Changing an antibody Fv against a LuxR-type domain

The target was an HTH luxR-type domain-containing protein from Pseudomonadota: MSSENSIEARIASLTPRERDVLEHLVHGRSNKLTGVALGISPRTVEIHRGRVMKKMQAESFSHLVRMALQAGLLAEIDEE

The starting Fv, numbered sequentially along its heavy (H:) and light (L:) chains, was: VH: QVQLQQSDAELVKPGASVKISCKASGYTFTDFYMHWAKQKPEQGLEWIGYIDPESGKTKYNEKFKGKATLTADKSSSTAYMQLNSLTSEDSAVYFCKRGEMEHWGQGTTLTVSS VL: DIQMTQSPASLSVSVGETVTITCRASENIERGVAWYQQKQGKSPQLLVYAASNLADGVPSRFSGSGSGTQYSLKINSLQSEDFGSYYCQHDFESPLTFGGGTRLEIK

Predicted starting complex, target first:
Amino acid sequence: MSSENSIEARIASLTPRERDVLEHLVHGRSNKLTGVALGISPRTVEIHRGRVMKKMQAESFSHLVRMALQAGLLAEIDEE
Amino acid sequence: QVQLQQSDAELVKPGASVKISCKASGYTFTDFYMHWAKQKPEQGLEWIGYIDPESGKTKYNEKFKGKATLTADKSSSTAYMQLNSLTSEDSAVYFCKRGEMEHWGQGTTLTVSS
Amino acid sequence: DIQMTQSPASLSVSVGETVTITCRASENIERGVAWYQQKQGKSPQLLVYAASNLADGVPSRFSGSGSGTQYSLKINSLQSEDFGSYYCQHDFESPLTFGGGTRLEIK
């Protein structure tokens, strides 16, 4: 970790697939629905969710959602 | 199949220390936080804290600071909780739980008796 | 610390009835609530997260709702396998405290 530990830096550390999973998680989608949308199994979604939590340094799901929304991560969410 | 296998029940004397283990299998151990919880009979669940097995970073419920020490061994995919200066109030079932997702260990019963 | 006041402490009900269990948080927890089911002698199992999202594999007769400081778990048309204990837990900020639990018993 650099001395800069911003929410933006944490989001930048996500792989493209982890970013996709974070987007669905913020919308409250299940592992099953996320898997259907991304063409991967619910188990694979589960693994990505765990990595997202750690890279975002989220202590909880609620904390993760707040950080993602604060960052304006999802343009579609912001416009709606 | 995700599995969290905890160590066997312990019967110990007041003042002793105990180290409870939680061996993970079926997933990448370092990908998830590991949480610990305490459950006394007729009392609900209490959150103790978590460890990030990758970095060793911990967070504790203030009630358990000094009582519990959380560690993890990446090479054996095993999380540990050490409980110090045991009293009868520490008699409980202790669970490990994988982070966000719903996989819990089977529980380890600790009995502290003179 | 945020306290979770869960009620009722116990219920005696029959198969087929509908049950509502409530948790009140001592401050706004912004839907940061999970609900767990624990059968006697077993580990807890996640039912609901983020106040209203069902965990994978949970029957649709379970539902969660609420906002701010007031949250509920509802079980429609109880089945025999639903008897046991239920706990809420907030995940808004550390420590991640649990409610006191609700024991659901056959009448």

All structures and effects on binding were computed with a model, and none was measured.

The first mutant changed L:Leu96 to Tyr in CDR-L3, and its predicted affinity rose above that of the starting design. Leucine had only grazed target Glu59, whereas tyrosine hydrogen bonded to it. Two other hydrogen bonds disappeared, from L:Ser94 to target Glu59 and from the H:Gly26 backbone to target Arg43. A longer side chain tipped with a donor apparently suited the carboxylate, and this mutant became the running best.

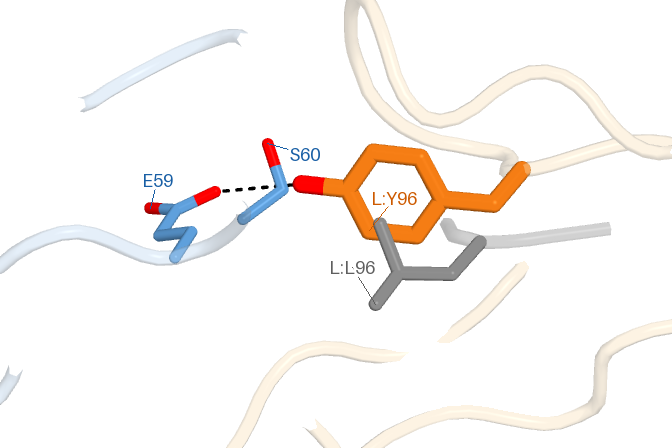
L:Leu96 to Tyr beside target Glu59 and Ser60, with the old side chain gray, the new one orange and the target's residues blue. Only one of the repeated predictions is pictured each time, with dashes for its possible hydrogen bonds; the description keeps to bonds found in a majority of the models.

With H:Asp31 to Glu, H:Tyr50 to Pro, H:Arg98 to Phe and L:Asp91 to Trp, the binder was predicted to bind far less strongly. No reliable pose emerged, so only the old contacts offered clues. H:Arg98 had formed a salt bridge with target Glu46, which phenylalanine could not replace. H:Tyr50 had rested against target Glu59, and L:Asp91 had hydrogen bonded to target Ser60 and Ser62, where tryptophan may have been too bulky.

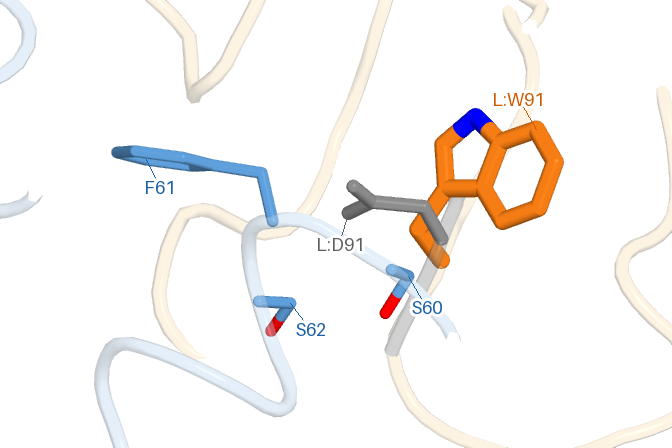
L:Asp91 to Trp, laid onto the earlier pose, with target Ser60, Phe61 and Ser62.

Combining H:Glu100 to Ser, H:Met101 to Ile, L:Gly32 to Ala and L:Phe92 to Tyr compromised predicted affinity. In CDR-H3, H:Glu100 had paired with target Arg49 and lain against Met53, while H:Met101 had also contacted target Arg49. The pose shifted, and their shorter replacements merely brushed target Phe61. L:Tyr92 preserved the contacts with target Arg66, which L:Ala32 hardly reached. The lost CDR-H3 contacts were a plausible but unproven cause.

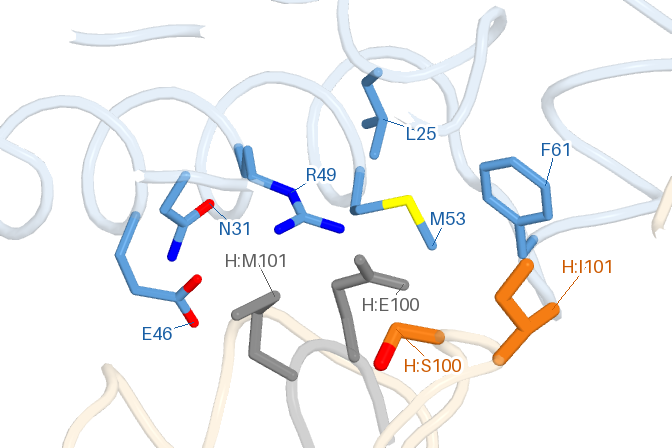
H:Glu100 to Ser and H:Met101 to Ile, with target residues including Arg49, Met53 and Phe61.

For H:Glu100 to Gly, L:Glu30 to Tyr, L:Tyr49 to Arg and L:Val in place of L:Asn53, the modelled binding was likely better than that of the running best. Glycine gave up the salt bridge to target Arg49, showing that it was dispensable here. In the shifted pose, H:Asp31 made a backbone-to-backbone hydrogen bond with target Lys54, and H:Phe32 settled against target Met53. The framework residue L:Arg49 lost tyrosine's hydrogen bond to target Gly28 and lay against target Phe61, despite the like charge of target Arg49 nearby. L:Val53 contacted target Gly28, and L:Tyr30 made no lasting contact. Removing the H:Glu100 side chain may have allowed a closer fit, but no change could be credited alone. All four were carried forward.

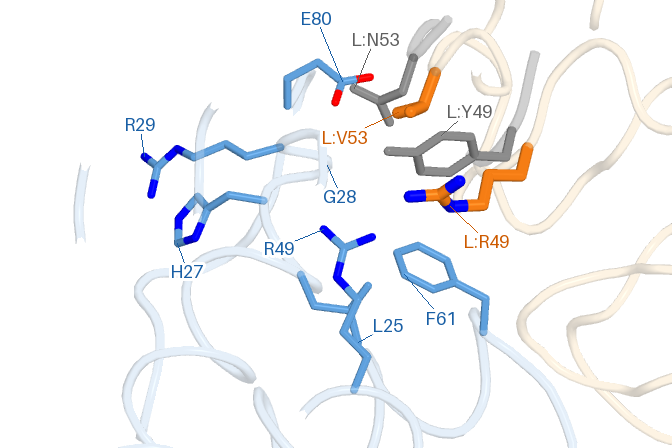
L:Tyr49 to Arg and L:Asn53 to Val, with target residues including Gly28, Arg49 and Phe61.

The next mutant paired H:Met101 to Pro with L:Val53 to Asn, and its predicted affinity sank far below the running best. Methionine had lain against target Leu25 and Arg49, but proline reached only the latter. The backbone bond from H:Asp31 to target Lys54 was lost, as was the contact of L:Arg49 with target Phe61. New hydrogen bonds from L:Asn53 to the backbone of target His27 and Gly28 evidently did not compensate.

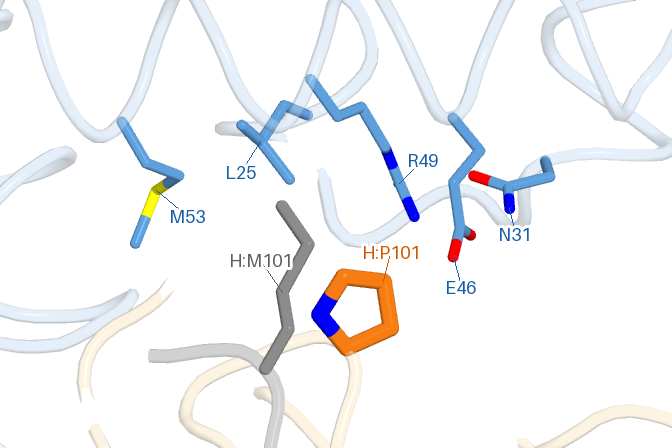
H:Met101 to Pro, with target residues including Leu25, Arg49 and Met53.

Given L:Val53 to Asn alone, the binder was expected to bind about as strongly as the running best, which stayed in place. Either side chain at this CDR-L2 position rested against target Gly28. That indifference pointed to the proline as the cause of the preceding loss.

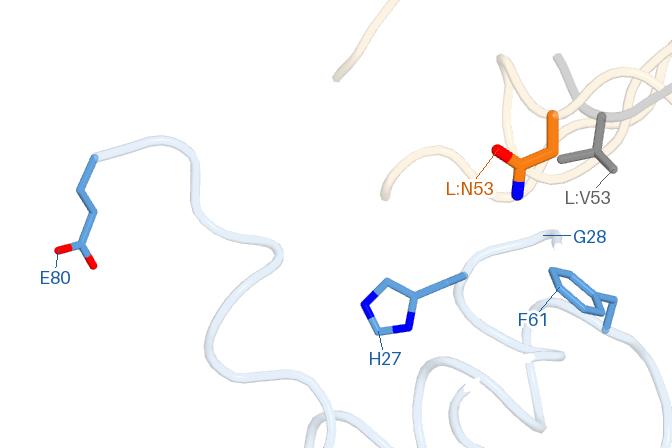
L:Val53 to Asn, with target His27, Gly28, Phe61 and Glu80.

Together, H:Gly100 to Asn, H:Met101 to Tyr, L:Arg31 to Lys and L:Tyr96 to Leu severely compromised predicted affinity. H:Asn100 hydrogen bonded to the backbone of target Glu59, and H:Tyr101 met target Phe61 in place of Leu25 and Arg49. The pose moved, and H:Asp31 traded its backbone bond with target Lys54 for a salt bridge with target Arg51. L:Lys31 had no steady partner. Restoring L:Leu96 removed the tyrosine's hydrogen bond to target Glu59, which probably contributed.

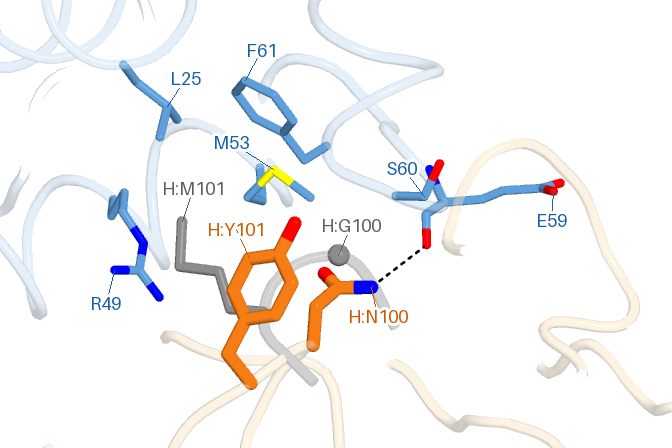
H:Met101 to Tyr and H:Gly100 to Asn, with target residues including Leu25, Glu59 and Phe61.

With H:Met101 to Pro by itself, modelled binding was far worse than that of the running best. Proline sat against target Glu46 and Arg49 and lost Leu25, while H:Asp31 again left target Lys54 for Arg51. A short, rigid ring presumably could neither reach the hydrophobic surface nor preserve the shape of the loop.

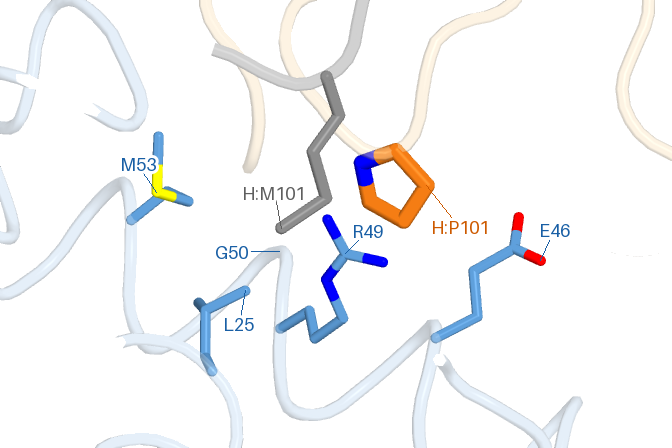
H:Met101 to Pro, with target residues including Leu25, Glu46 and Arg49.

For the mutant carrying H:Phe32 to Tyr and L:Val53 to Asn, predicted affinity rose above the running best. In CDR-H1, tyrosine covered target Gly50 and Met53 as phenylalanine had. L:Asn53 only skimmed target Gly28 and Phe61, and L:Asp91 lost one hydrogen bond to target Ser62. Since the asparagine alone had been neutral, the tyrosine was the likelier source of the gain, although the contacts did not explain it. This mutant became the running best.

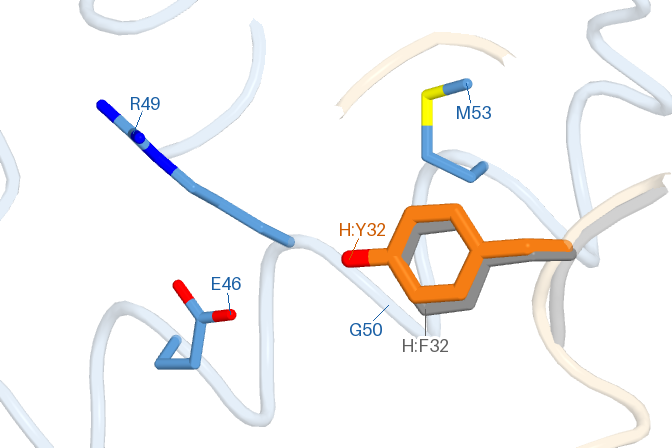
H:Phe32 to Tyr, with target Glu46, Arg49, Gly50 and Met53.

When L:Asn53 was changed to Ser, the binder was predicted to bind about as strongly as before. Serine kept only a faint contact with target Gly28. Valine, asparagine and serine had all been tolerated, suggesting that this position contributed little. The running best retained asparagine.

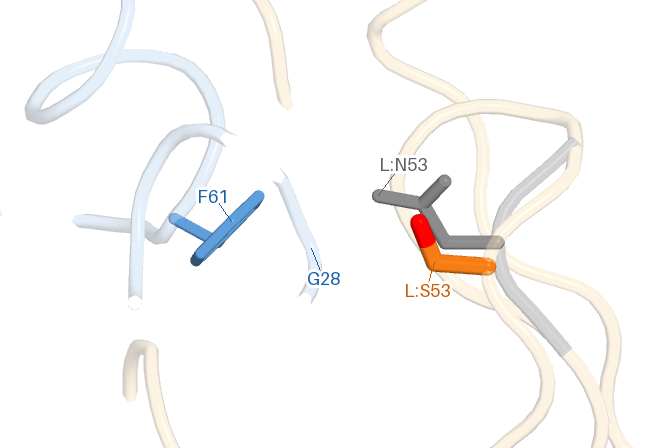
L:Asn53 to Ser, with target Gly28 and Phe61.

The pair H:Gly99 to Ser and H:Met101 to Pro sharply reduced predicted affinity. In the running best, methionine lay against target Leu25 and Phe61, and proline exchanged both for target Glu46. Serine lost glycine's light contacts with target Met53 and Glu59. H:Asp52 gained a salt bridge to target Lys54, but the H:Asp31 backbone bond to that residue broke. The proline could have accounted for this loss, leaving the effect of serine unknown.

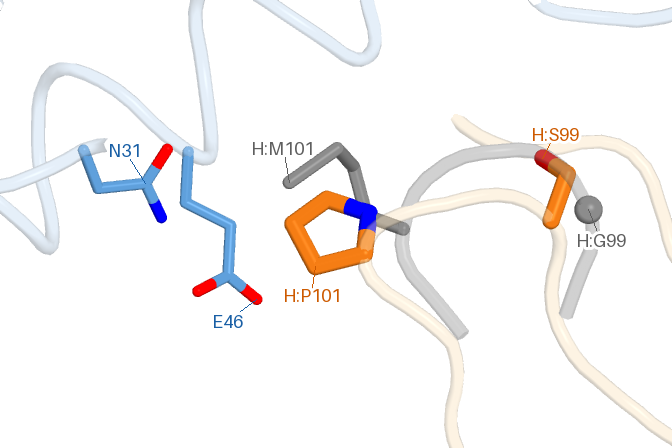
H:Met101 to Pro and H:Gly99 to Ser, with the old binder laid onto the new pose and target Asn31 and Glu46 drawn.

For H:Tyr32 to Asn, H:Glu54 to Trp, H:Gly99 to Lys and L:Asp56 to Asn, computed binding was far poorer than that of the running best. The complex could not be placed with confidence. The changes removed the ring over target Gly50 and Met53 and the H:Glu54 salt bridge with target Lys54. They also put a long, charged side chain where glycine had lain near target Met53. Any of these might have been responsible.

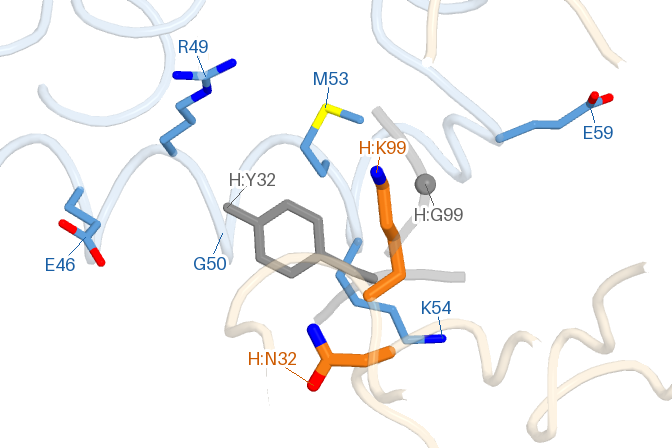
H:Tyr32 to Asn and H:Gly99 to Lys, with target residues including Gly50, Met53 and Lys54.

The single change H:Tyr32 to Asp sent predicted affinity far below the running best. Aspartate lost target Gly50 and scarcely reached Met53. Its neighbors also let go, H:Asp31 of target Lys54 and H:Tyr33 of target Gln57, and new contacts from L:Asp56 did not make up for them. Glycine leaves an open patch on a helix, which a flat ring probably covered much better than a small, charged group.

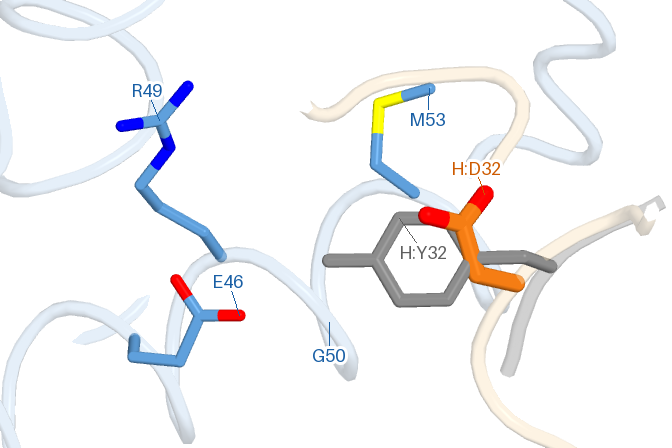
H:Tyr32 to Asp, with target Glu46, Arg49, Gly50 and Met53.

With L:Asp56 to Gly and L:Tyr96 to Arg, the binder was expected to bind much less strongly. No trustworthy pose was found. L:Asp56 had only grazed target Ser30, so suspicion fell mainly on the loss of the hydrogen bond from L:Tyr96 to target Glu59. Arginine might seem a natural partner for glutamate, but opposite charge was not enough in this mutant.

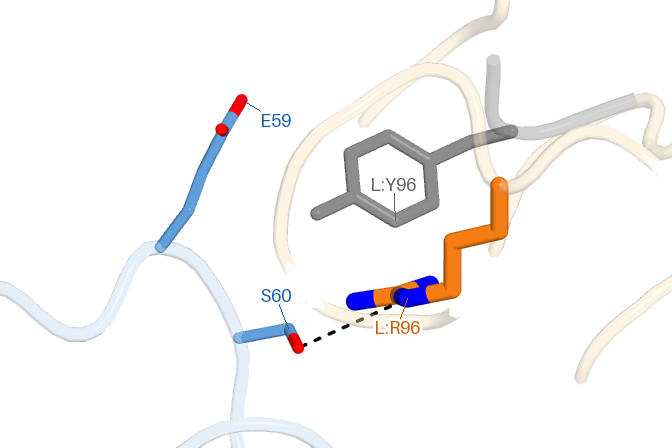
L:Tyr96 to Arg, with target Glu59 and Ser60.

The combination of H:Tyr33 to Ile, L:Ala50 to Ser, L:Asp91 to Tyr and L:Phe92 to Tyr greatly weakened predicted affinity. Again the pose was uncertain. H:Tyr33 had spanned target Gln57, Ala58 and Glu59, L:Ala50 had met target Phe61, L:Asp91 had held target Ser60 and Ser62, and L:Phe92 had lain against target Arg66. Disturbing so much of this surface at once probably cost the fit, though no single change could be blamed.

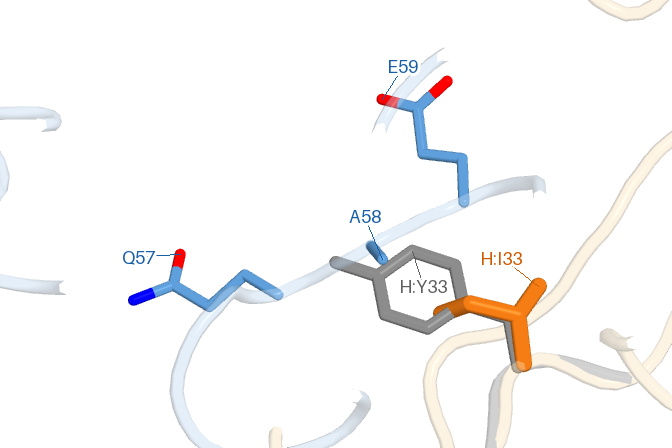
H:Tyr33 to Ile, laid onto the earlier pose, with target Gln57, Ala58 and Glu59.

For H:Met101 to Pro alone, now beside H:Tyr32, modelled binding was far worse than that of the running best. Proline contacted target Arg49 in place of Leu25 and Phe61, and the H:Asp31 backbone bond to target Lys54 broke once more. Methionine's reach and flexibility seemed to matter in both backgrounds.

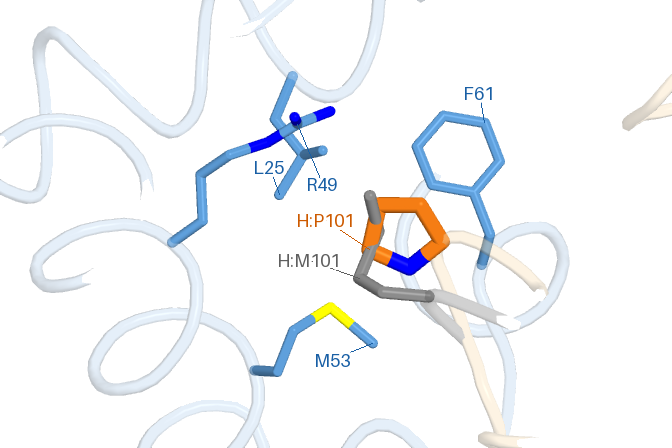
H:Met101 to Pro, with target Leu25, Arg49, Met53 and Phe61.

The best design overall was the ninth mutant, which had a confidently modelled interface and was predicted to bind far better than the start. It carried H:Phe32 to Tyr, H:Glu100 to Gly, L:Glu30 to Tyr, L:Tyr49 to Arg and L:Leu96 to Tyr, with L:Asn53 restored.

Its sequence was: VH: QVQLQQSDAELVKPGASVKISCKASGYTFTDYYMHWAKQKPEQGLEWIGYIDPESGKTKYNEKFKGKATLTADKSSSTAYMQLNSLTSEDSAVYFCKRGGMEHWGQGTTLTVSS VL: DIQMTQSPASLSVSVGETVTITCRASENIYRGVAWYQQKQGKSPQLLVRAASNLADGVPSRFSGSGSGTQYSLKINSLQSEDFGSYYCQHDFESPYTFGGGTRLEIK

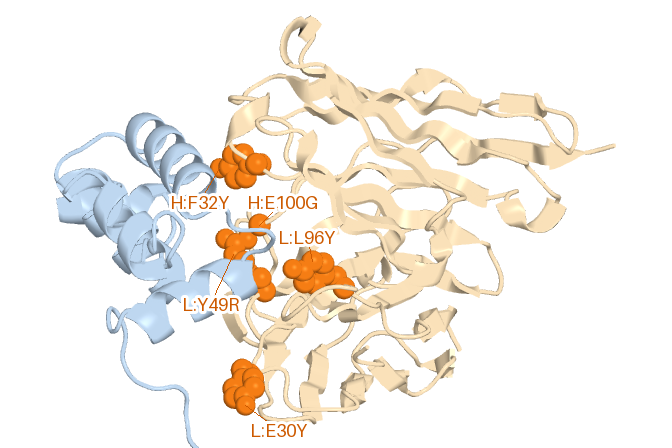
The final complex, with the target pale blue, the binder pale orange and side chains that differ from the start as orange spheres.

The predictions favored an aromatic ring, preferably H:Tyr32, over target Gly50 and Met53, the long hydrophobic H:Met101 against target Leu25 and Phe61, and a hydrogen bond from L:Tyr96 to target Glu59. These positions had the clearest support. The favored pose also held target Lys54 through the H:Asp31 backbone and the acidic H:Glu54, target Glu46 through the basic H:Arg98, and the target loop from Gln57 to Ser60 through H:Tyr33, H:His35, H:Tyr50 and L:Asp91, with L:Phe92 against target Arg66. None of those residues was changed alone, nor was H:Gly100, which accompanied the improved fit. L:Asn53 was readily exchanged. The predictions disfavored proline at H:101, small polar or acidic residues at H:32 and, less certainly, bulky rings at L:91 or arginine at L:96. Salt bridges gained elsewhere did not rescue mutants that lost their hydrophobic contacts and the backbone bond to target Lys54.